# Single replacements in a helical minibinder against pyridoxamine 5'-phosphate oxidase

The starting design was a 65-residue minibinder that laid two helices against its target, pyridoxamine 5'-phosphate oxidase from Cytophagales.

Starting design: NKIEELLEEMRKELRELKAEFKEIEADIISKGQSHGIPIFDEFYKLLVEDIKAEYKEKIEEEKKQ

Target: MLSELTSDVIETMLVNQYFGRLGCAAENRILIEPVMYYYDGHFIYGLTRQGTKTQLLHKNPNVAFEIDEAVGQGSWRSVVIEGVYEELLGDDRDDALFFLRQRKIPVFADERFGYPGVEAPVGHKVVYPVVYRIRIVSKTGRCYQRSLDFHQIVEDHTA

Predicted starting complex, target first:
Amino acid sequence: MLSELTSDVIETMLVNQYFGRLGCAAENRILIEPVMYYYDGHFIYGLTRQGTKTQLLHKNPNVAFEIDEAVGQGSWRSVVIEGVYEELLGDDRDDALFFLRQRKIPVFADERFGYPGVEAPVGHKVVYPVVYRIRIVSKTGRCYQRSLDFHQIVEDHTA
Amino acid sequence: NKIEELLEEMRKELRELKAEFKEIEADIISKGQSHGIPIFDEFYKLLVEDIKAEYKEKIEEEKKQ
């Protein structure tokens, strides 16, 4: 049985999850990419490489974003967001990176993580990832309840 | 010197990021979302690349002085 989610459930899902699917379209192309995100209660933030996706988003910044979760026994919830992609620069970029990187953890002595040489950091085409946010236009939540529960309810009520 | 100081700052930031993201990885697993680890790994890699690019610019600017 499909039903709508309340606003409180939608917000809880957005705050508590790490992964979603970002959809974009331009010039008769459609791309869907799984992404990690951060929701601050207002915007959805993320990172991506410069490439085909960002080229399409520069031409058409309208996006779909979706998250889901299983709720046990074949039931699920999903949130679909219509939004507008915005690339962040300057102070806005730095603020978003703070949210995306924000954790306070004691420093561990772990030398396996590489040390960049003074001369070696330049070697990658994607040296600066693109930091973006999604300005939310609408949120729609759906819940599916497995049919086995429906059949049991009907049998129980016929007595 | 200044360049050595910048490299040590970068290493400190990378260590802090790694430690924090180990905790996030554990939370992802505890929530039954291990299928998302490849996406998490790419996200972590992008943050590392951003930190390295920031310090590359700082070091290049220091060399001009």

Helix 2 supplied a hydrophobic face, with binder I39, F40, F43, L46 and L47 covering a patch that included target F19, M36, L47, L100 and P129. Alongside it, binder E42 and E49 formed salt bridges with target R49, and binder D50 with target R93, while binder A53 and E57 hydrogen-bonded to target Y128. On helix 1, binder E13 and L17 met target R101, and binder I24, D27 and I28 gathered around target Y18.

All structures, and all gains, losses and neutral effects, were computed rather than measured.

## 1. E54T

The replacement E54T, in helix 2, was predicted to be beneficial relative to the starting design. Both glutamate and threonine only grazed target Y128, so the local contacts did not explain the gain. The binder shifted, however: its E20 formed a salt bridge with target R101, and its Q33 hydrogen-bonded to the backbone of target Y18 and lay against target F19, while its I51 drew back from target R101. The benefit may have come from this repositioning. E54T was carried forward.

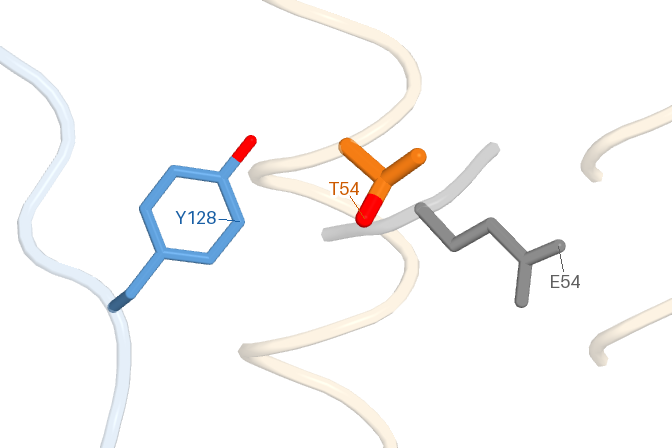
E54T near target Y128, with the old side chain in gray, the new one in orange and the target residue in blue. Only one of the repeated predictions is pictured each time, with dashes for its possible hydrogen bonds; some don't hold up in repeat predictions, and the text doesn't count them.

## 2. Q33W

Q33W, early in helix 2, scored below the best design so far. The glutamine had hydrogen-bonded to the backbone of target N16 and Y18 and rested against target Q17 and F19. Tryptophan touched target Q17 and Y18 without those bonds, and the binder moved, bringing its F21 against target R101. An amide can both donate and accept hydrogen bonds, which probably suited this loop's exposed backbone better than a bulky indole. Q33 was retained.

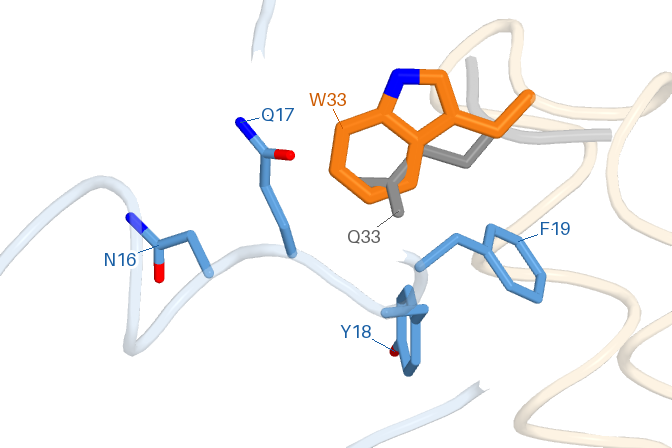
Q33W beside target N16, Q17, Y18 and F19.

## 3. M10I

A large loss was predicted for M10I, in helix 1. Methionine had leaned on target P121, whereas isoleucine found no lasting partner on the target. Binder Q33 also lost its hydrogen bond to the backbone of target Y18. The shorter, β-branched side chain may have lacked the reach and flexibility of methionine, and the replacement was dropped.

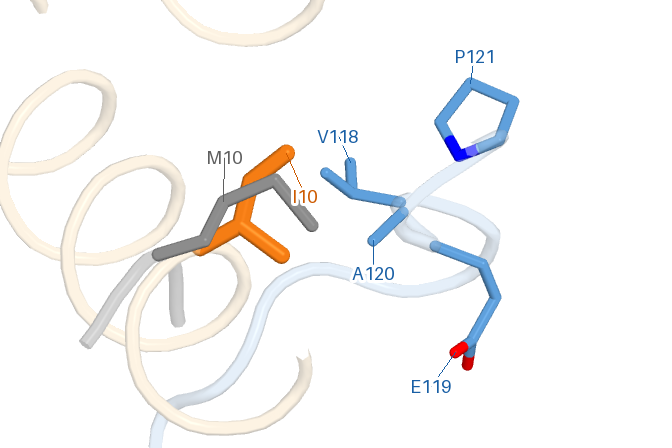
M10I with target V118, E119, A120 and P121.

## 4. L46F

The candidate carrying L46F, in the middle of helix 2, was expected to be a much weaker binder than the best design so far. Leucine had nestled among target L47, T48, R49 and P129. With phenylalanine, the binder could not be placed reliably, so no new contacts could be assigned. The ring was plausibly too large or rigid for this site, despite being hydrophobic. Leucine stayed.

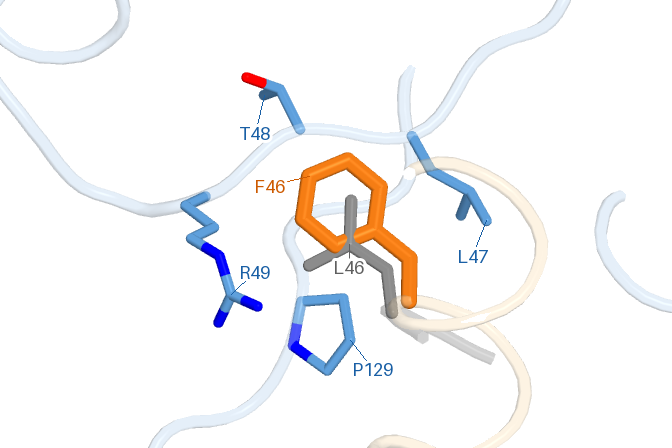
L46F with target L47, T48, R49 and P129.

## 5. L46I

L46I, at the same position, was predicted to be strongly deleterious. Isoleucine still reached target L47, R49 and P129, but no longer T48. The binder shifted, setting its F21 against target R101 and its D50 against target Y128. Because isoleucine differs from leucine only in where it branches, this result and that for phenylalanine suggested a site sensitive to side-chain shape. The candidate was set aside.

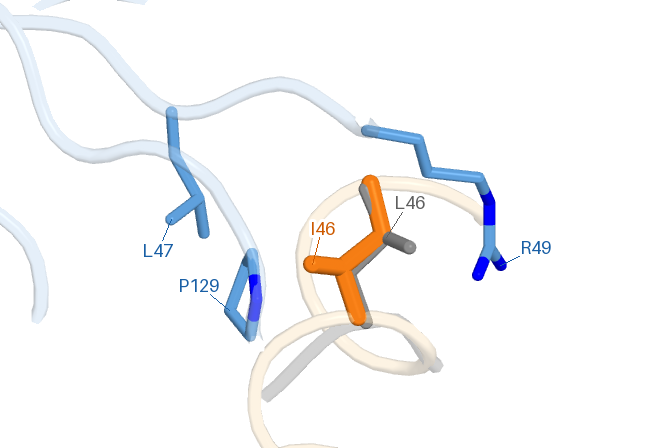
L46I with target L47, R49 and P129, the old binder superimposed on the new pose.

## 6. F40Q

F40Q, in helix 2, scored far below the best design so far. Glutamine touched target F19 and M36, just as phenylalanine had, and binder K31 gained a hydrogen bond to the backbone of target N16. The loss therefore seemed to lie in the nature of the contact: a polar amide is costly to bury and offers less nonpolar surface to aromatic and methionine side chains. F40 was kept.

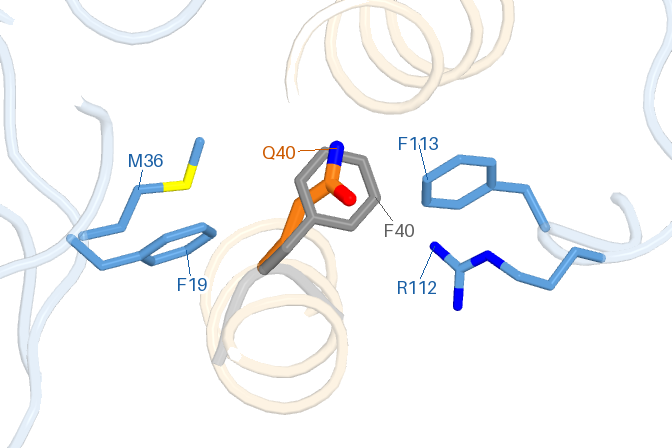
F40Q with target F19, M36, R112 and F113.

## 7. K56Y

K56Y, late in helix 2, was predicted to be neutral. Lysine had lain against target P121 and V126 and hydrogen-bonded to the backbone of target G123. Tyrosine kept the P121 contact and bonded instead to the backbone of target E119, while binder F21 came to rest on target R101. One set of contacts apparently stood in for the other, and the replacement was not adopted.

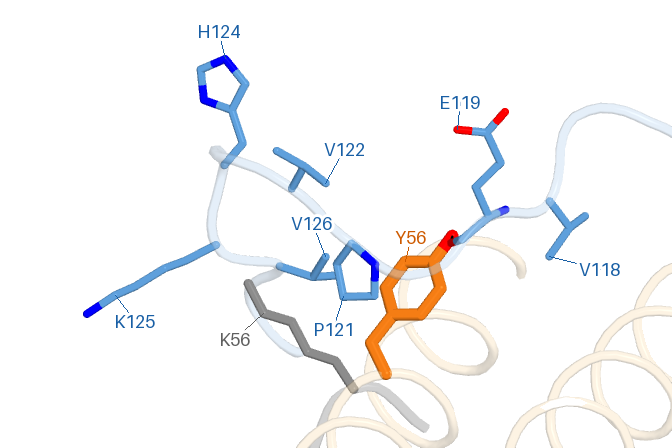
K56Y among target residues including E119, P121 and V126.

## 8. F43Y

The candidate with F43Y, in helix 2, scored about level with the best design so far. Tyrosine preserved the contacts of phenylalanine with target M36, L47 and L100, and added a hydrogen bond to the backbone of L100 as the binder shifted. The new bond may only have repaid the cost of removing the hydroxyl from water. Phenylalanine remained in place.

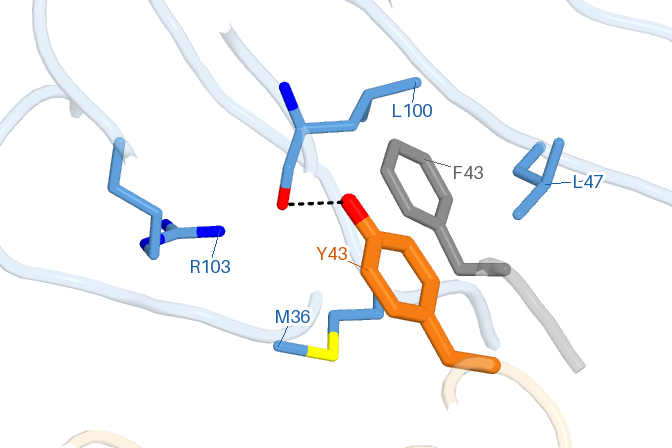
F43Y with target M36, L47, L100 and R103.

## 9. E23Q

Neither gain nor loss was predicted for E23Q, in helix 1. Although binder E23 had touched target I105 in the starting design, it had no persistent contact in the best design so far, and glutamine made none either. The charge at this position appeared to matter little. The replacement was not carried forward.

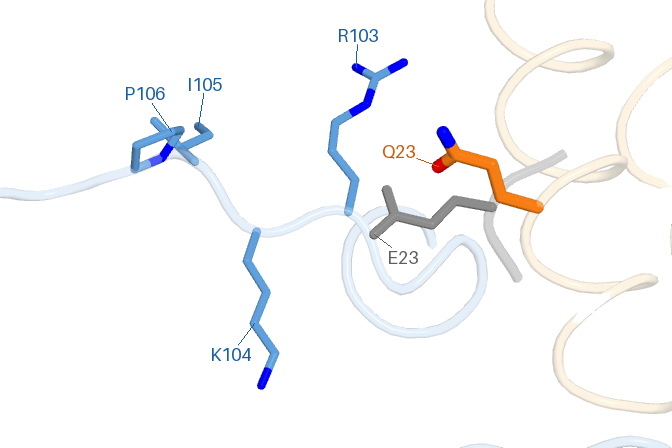
E23Q with target R103, K104, I105 and P106.

## 10. L17E

L17E, in helix 1, was predicted to be deleterious. Leucine had rested against target R101, and glutamate kept that contact while adding a salt bridge. In the shifted complex, however, binder E20 lost its own salt bridge to R101, and binder D50 met target Y128. The new carboxylate may have competed with E20 for the same arginine while crowding negative charge onto one face of the helix. L17 was retained.

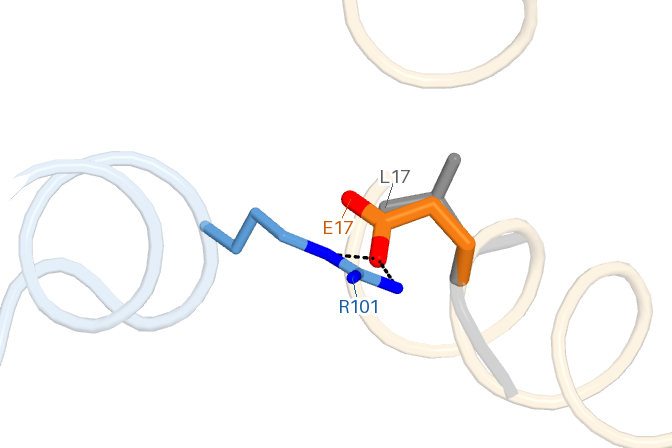
L17E beside target R101, with the old binder overlaid on the new pose.

## 11. I51A

With I51A, in helix 2, the candidate was expected to bind much more weakly. Isoleucine had only brushed target R101, yet the alanine variant yielded no dependable arrangement on the target. So marginal a contact did not account for a loss of this size. The larger side chain may have supported the binder's own helical packing, and it was kept.

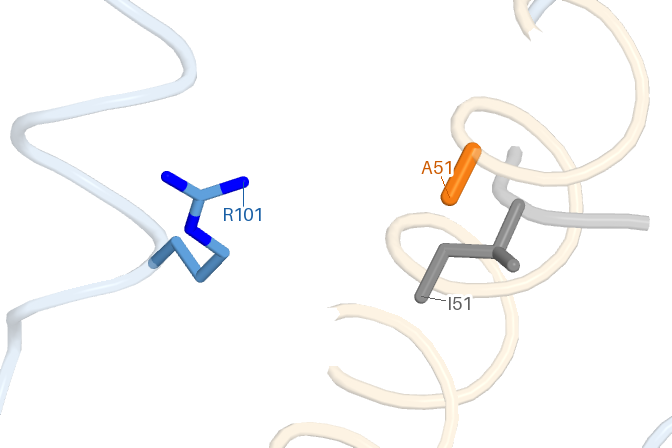
I51A near target R101.

## 12. L46Q

L46Q, in the middle of helix 2, brought a large predicted loss and was discarded. Where leucine had fitted against target L47, T48, R49 and P129, glutamine left the placement of the binder uncertain. Aromatic, β-branched and polar replacements had now all fared poorly here, suggesting that the site favored both the shape and the nonpolar character of leucine.

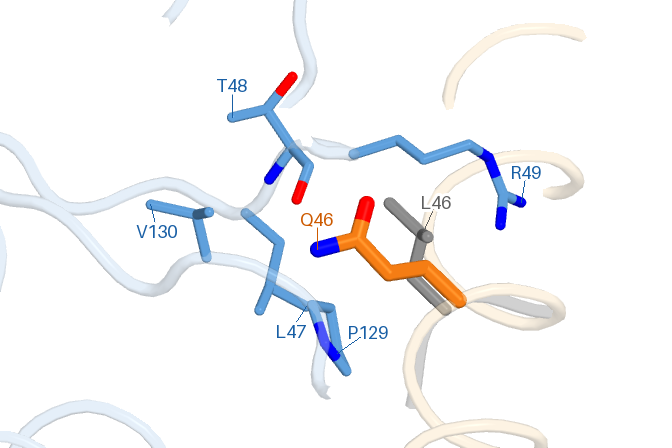
L46Q with target L47, T48, R49, P129 and V130, the variant superimposed on the earlier design's pose.

## 13. E25I

E25I, in helix 1, scored far below the best design so far. Glutamate had made only glancing contact with target F113. Isoleucine settled against target Y115, and binder K31 gained a hydrogen bond to the backbone of target N16. These added contacts left the loss unexplained, although exchanging a well-solvated, helix-favoring residue for a β-branched one could have affected the binder itself. E25 stayed.

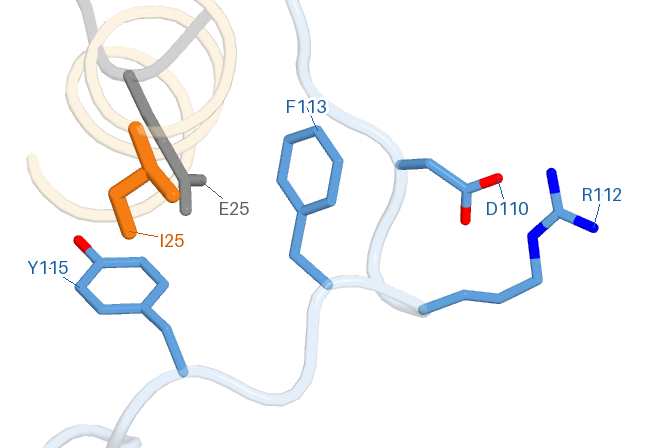
E25I with target D110, R112, F113 and Y115.

## 14. D27V

The replacement D27V, late in helix 1, was predicted to be strongly deleterious. Aspartate had both touched and hydrogen-bonded to target Y18, whereas valine only touched it. Binder Q33 also lost its bond to the backbone of target Y18 and its contact with target F19, though binder K31 bonded to the backbone of target N16. The aspartate probably helped to hold this end of the binder in register with the target loop, and it was retained.

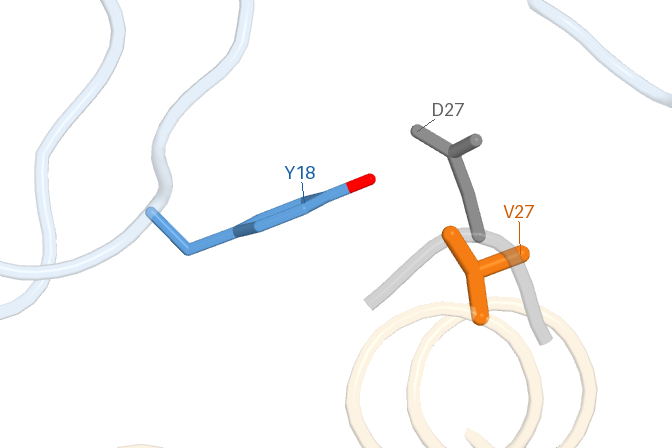
D27V beside target Y18.

## 15. K18I

The K18I candidate, altered in helix 1, was expected to be a weaker binder than the best design so far. Lysine had lain against target F113, but isoleucine kept no stable contact and the binder moved. The long lysine side chain can present its methylene groups to an aromatic ring, which isoleucine may have been too short to reach. The replacement was dropped.

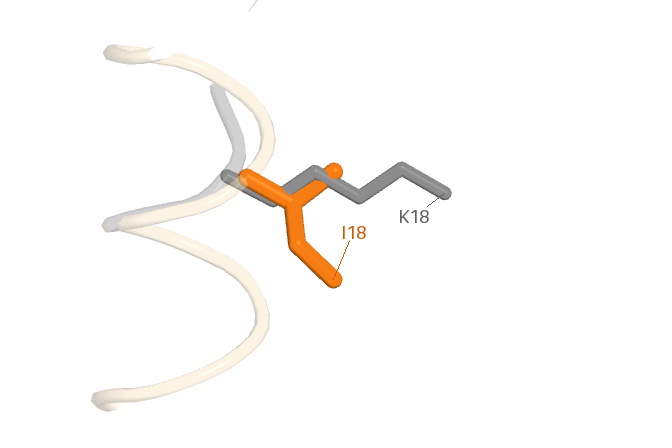
K18I with the old binder overlaid on the new pose and no target residue near enough to be drawn.

## 16. L7R

A gain was predicted for L7R, near the start of helix 1. Leucine had touched target A120, whereas arginine had no consistent partner on the target. Binder F21 came against target R101, but that contact had also appeared in neutral and deleterious candidates, so the contacts alone did not explain the gain. A charged side chain may have been better suited to a position at the edge of the interface. L7R joined E54T in the best design so far.

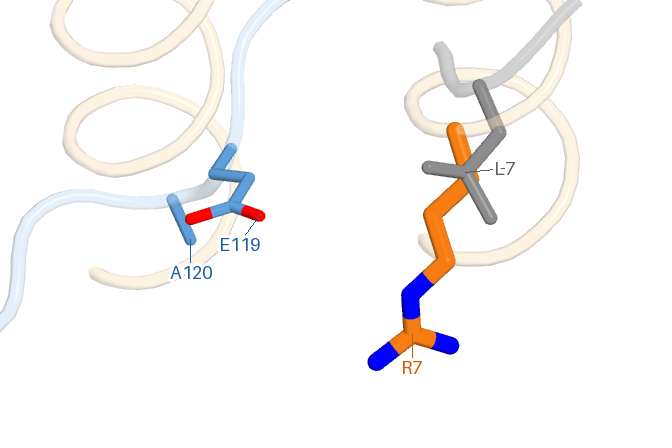
L7R with target E119 and A120.

## 17. E20I

E20I, in helix 1, scored far below the best design so far, now L7R+E54T. Glutamate had formed a salt bridge with target R101 and a hydrogen bond with target Q102, and isoleucine scarcely reached either. As the binder shifted, its Q33 lost the backbone bonds to target N16 and Y18 and the contact with Q17. New interactions of binder D50 with target L97 and R101, and of binder I51 with R101, did not compensate. E20 appeared to anchor the orientation of the binder, and it was kept.

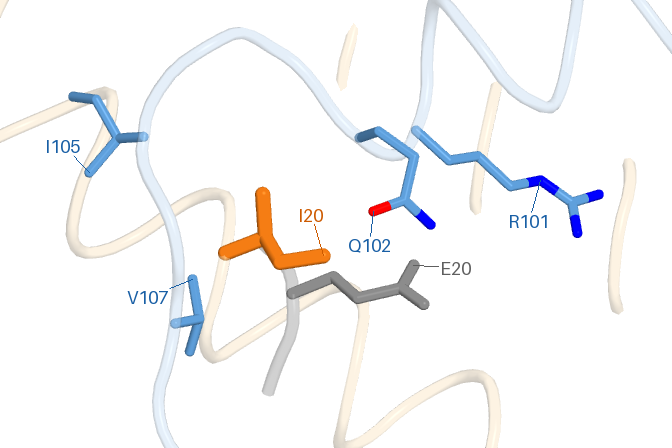
E20I with target R101, Q102, I105 and V107.

## 18. F43Y

F43Y, in helix 2, this time added to L7R+E54T, was predicted to be deleterious. Tyrosine again preserved the contacts with target M36, L47 and L100 and bonded to the backbone of L100. Here the accompanying shift brought binder I24 against target R103, but broke the hydrogen bonds from binder E20 to target Q102 and from binder Q33 to the backbone of target N16. Those losses may explain why a previously neutral replacement was costly in this background. It was not adopted.

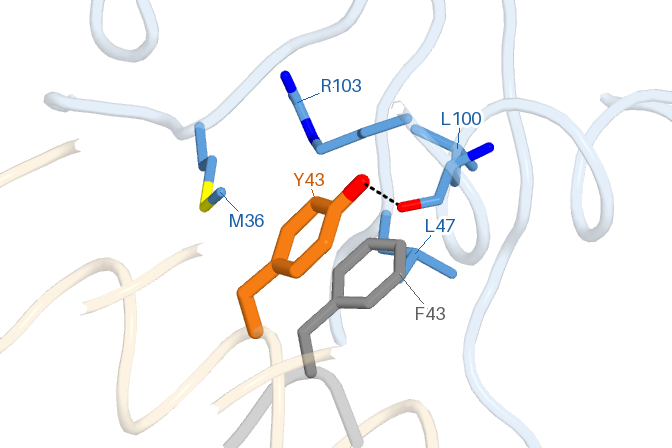
F43Y among target M36, L47, L100 and R103.

## 19. F21Y

F21Y, in helix 1, was predicted to be neutral. Tyrosine lay against target R101, as phenylalanine had, and added a hydrogen bond to the backbone of target L100. As at binder position 43, a hydroxyl reaching that backbone brought no advantage, perhaps because desolvation offset the bond. F21 was retained.

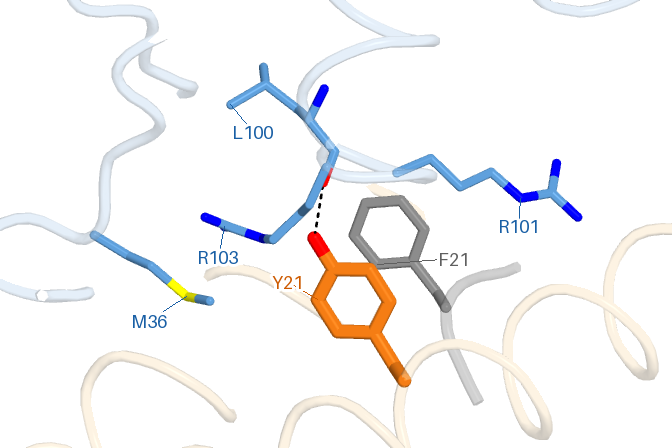
F21Y with target M36, L100, R101 and R103.

## The final design and what the target favors

The best design overall was L7R+E54T, which scored far above the starting design and had a confidently predicted interface.

Final design: NKIEELREEMRKELRELKAEFKEIEADIISKGQSHGIPIFDEFYKLLVEDIKATYKEKIEEEKKQ

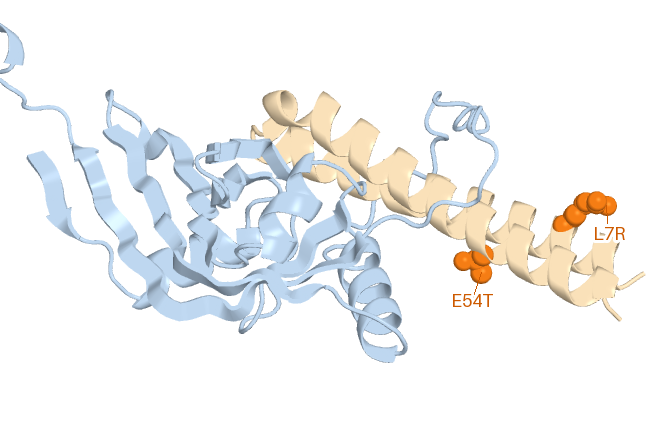
The whole final complex, with the target in pale blue, the binder in pale orange and the side chains changed by L7R+E54T as orange spheres.

The predictions favored a hydrophobic face on helix 2, made of binder I39, F40, F43, L46 and L47, over the patch around target F19, M36, L47, L100 and P129. Leucine was preferred to every alternative tried at position 46, and phenylalanine to glutamine at 40, while tyrosine at 43 was at best neutral. Binder E13, E42, E49 and D50 paired with target arginines, and binder A53 and E57 held target Y128, although these positions, like 39 and 47, were never varied.

Around this face, the predictions favored specific polar side chains on the binder: glutamate at 20 for target R101 and Q102, aspartate at 27 for target Y18, and glutamine at 33 for the backbone of target N16 and Y18. Against target R101, they preferred leucine to another acid at binder position 17 and accepted either aromatic residue tried at 21.

Both predicted gains arose at peripheral positions whose new side chains made little or no contact, but such positions were not all free to change, as I51A and E25I showed. The predictions argued against reshaping binder L46, adding polarity to the hydrophobic face, shortening binder M10 or K18 to isoleucine, and exchanging the polar anchors at 20, 27 and 33 for hydrophobic side chains.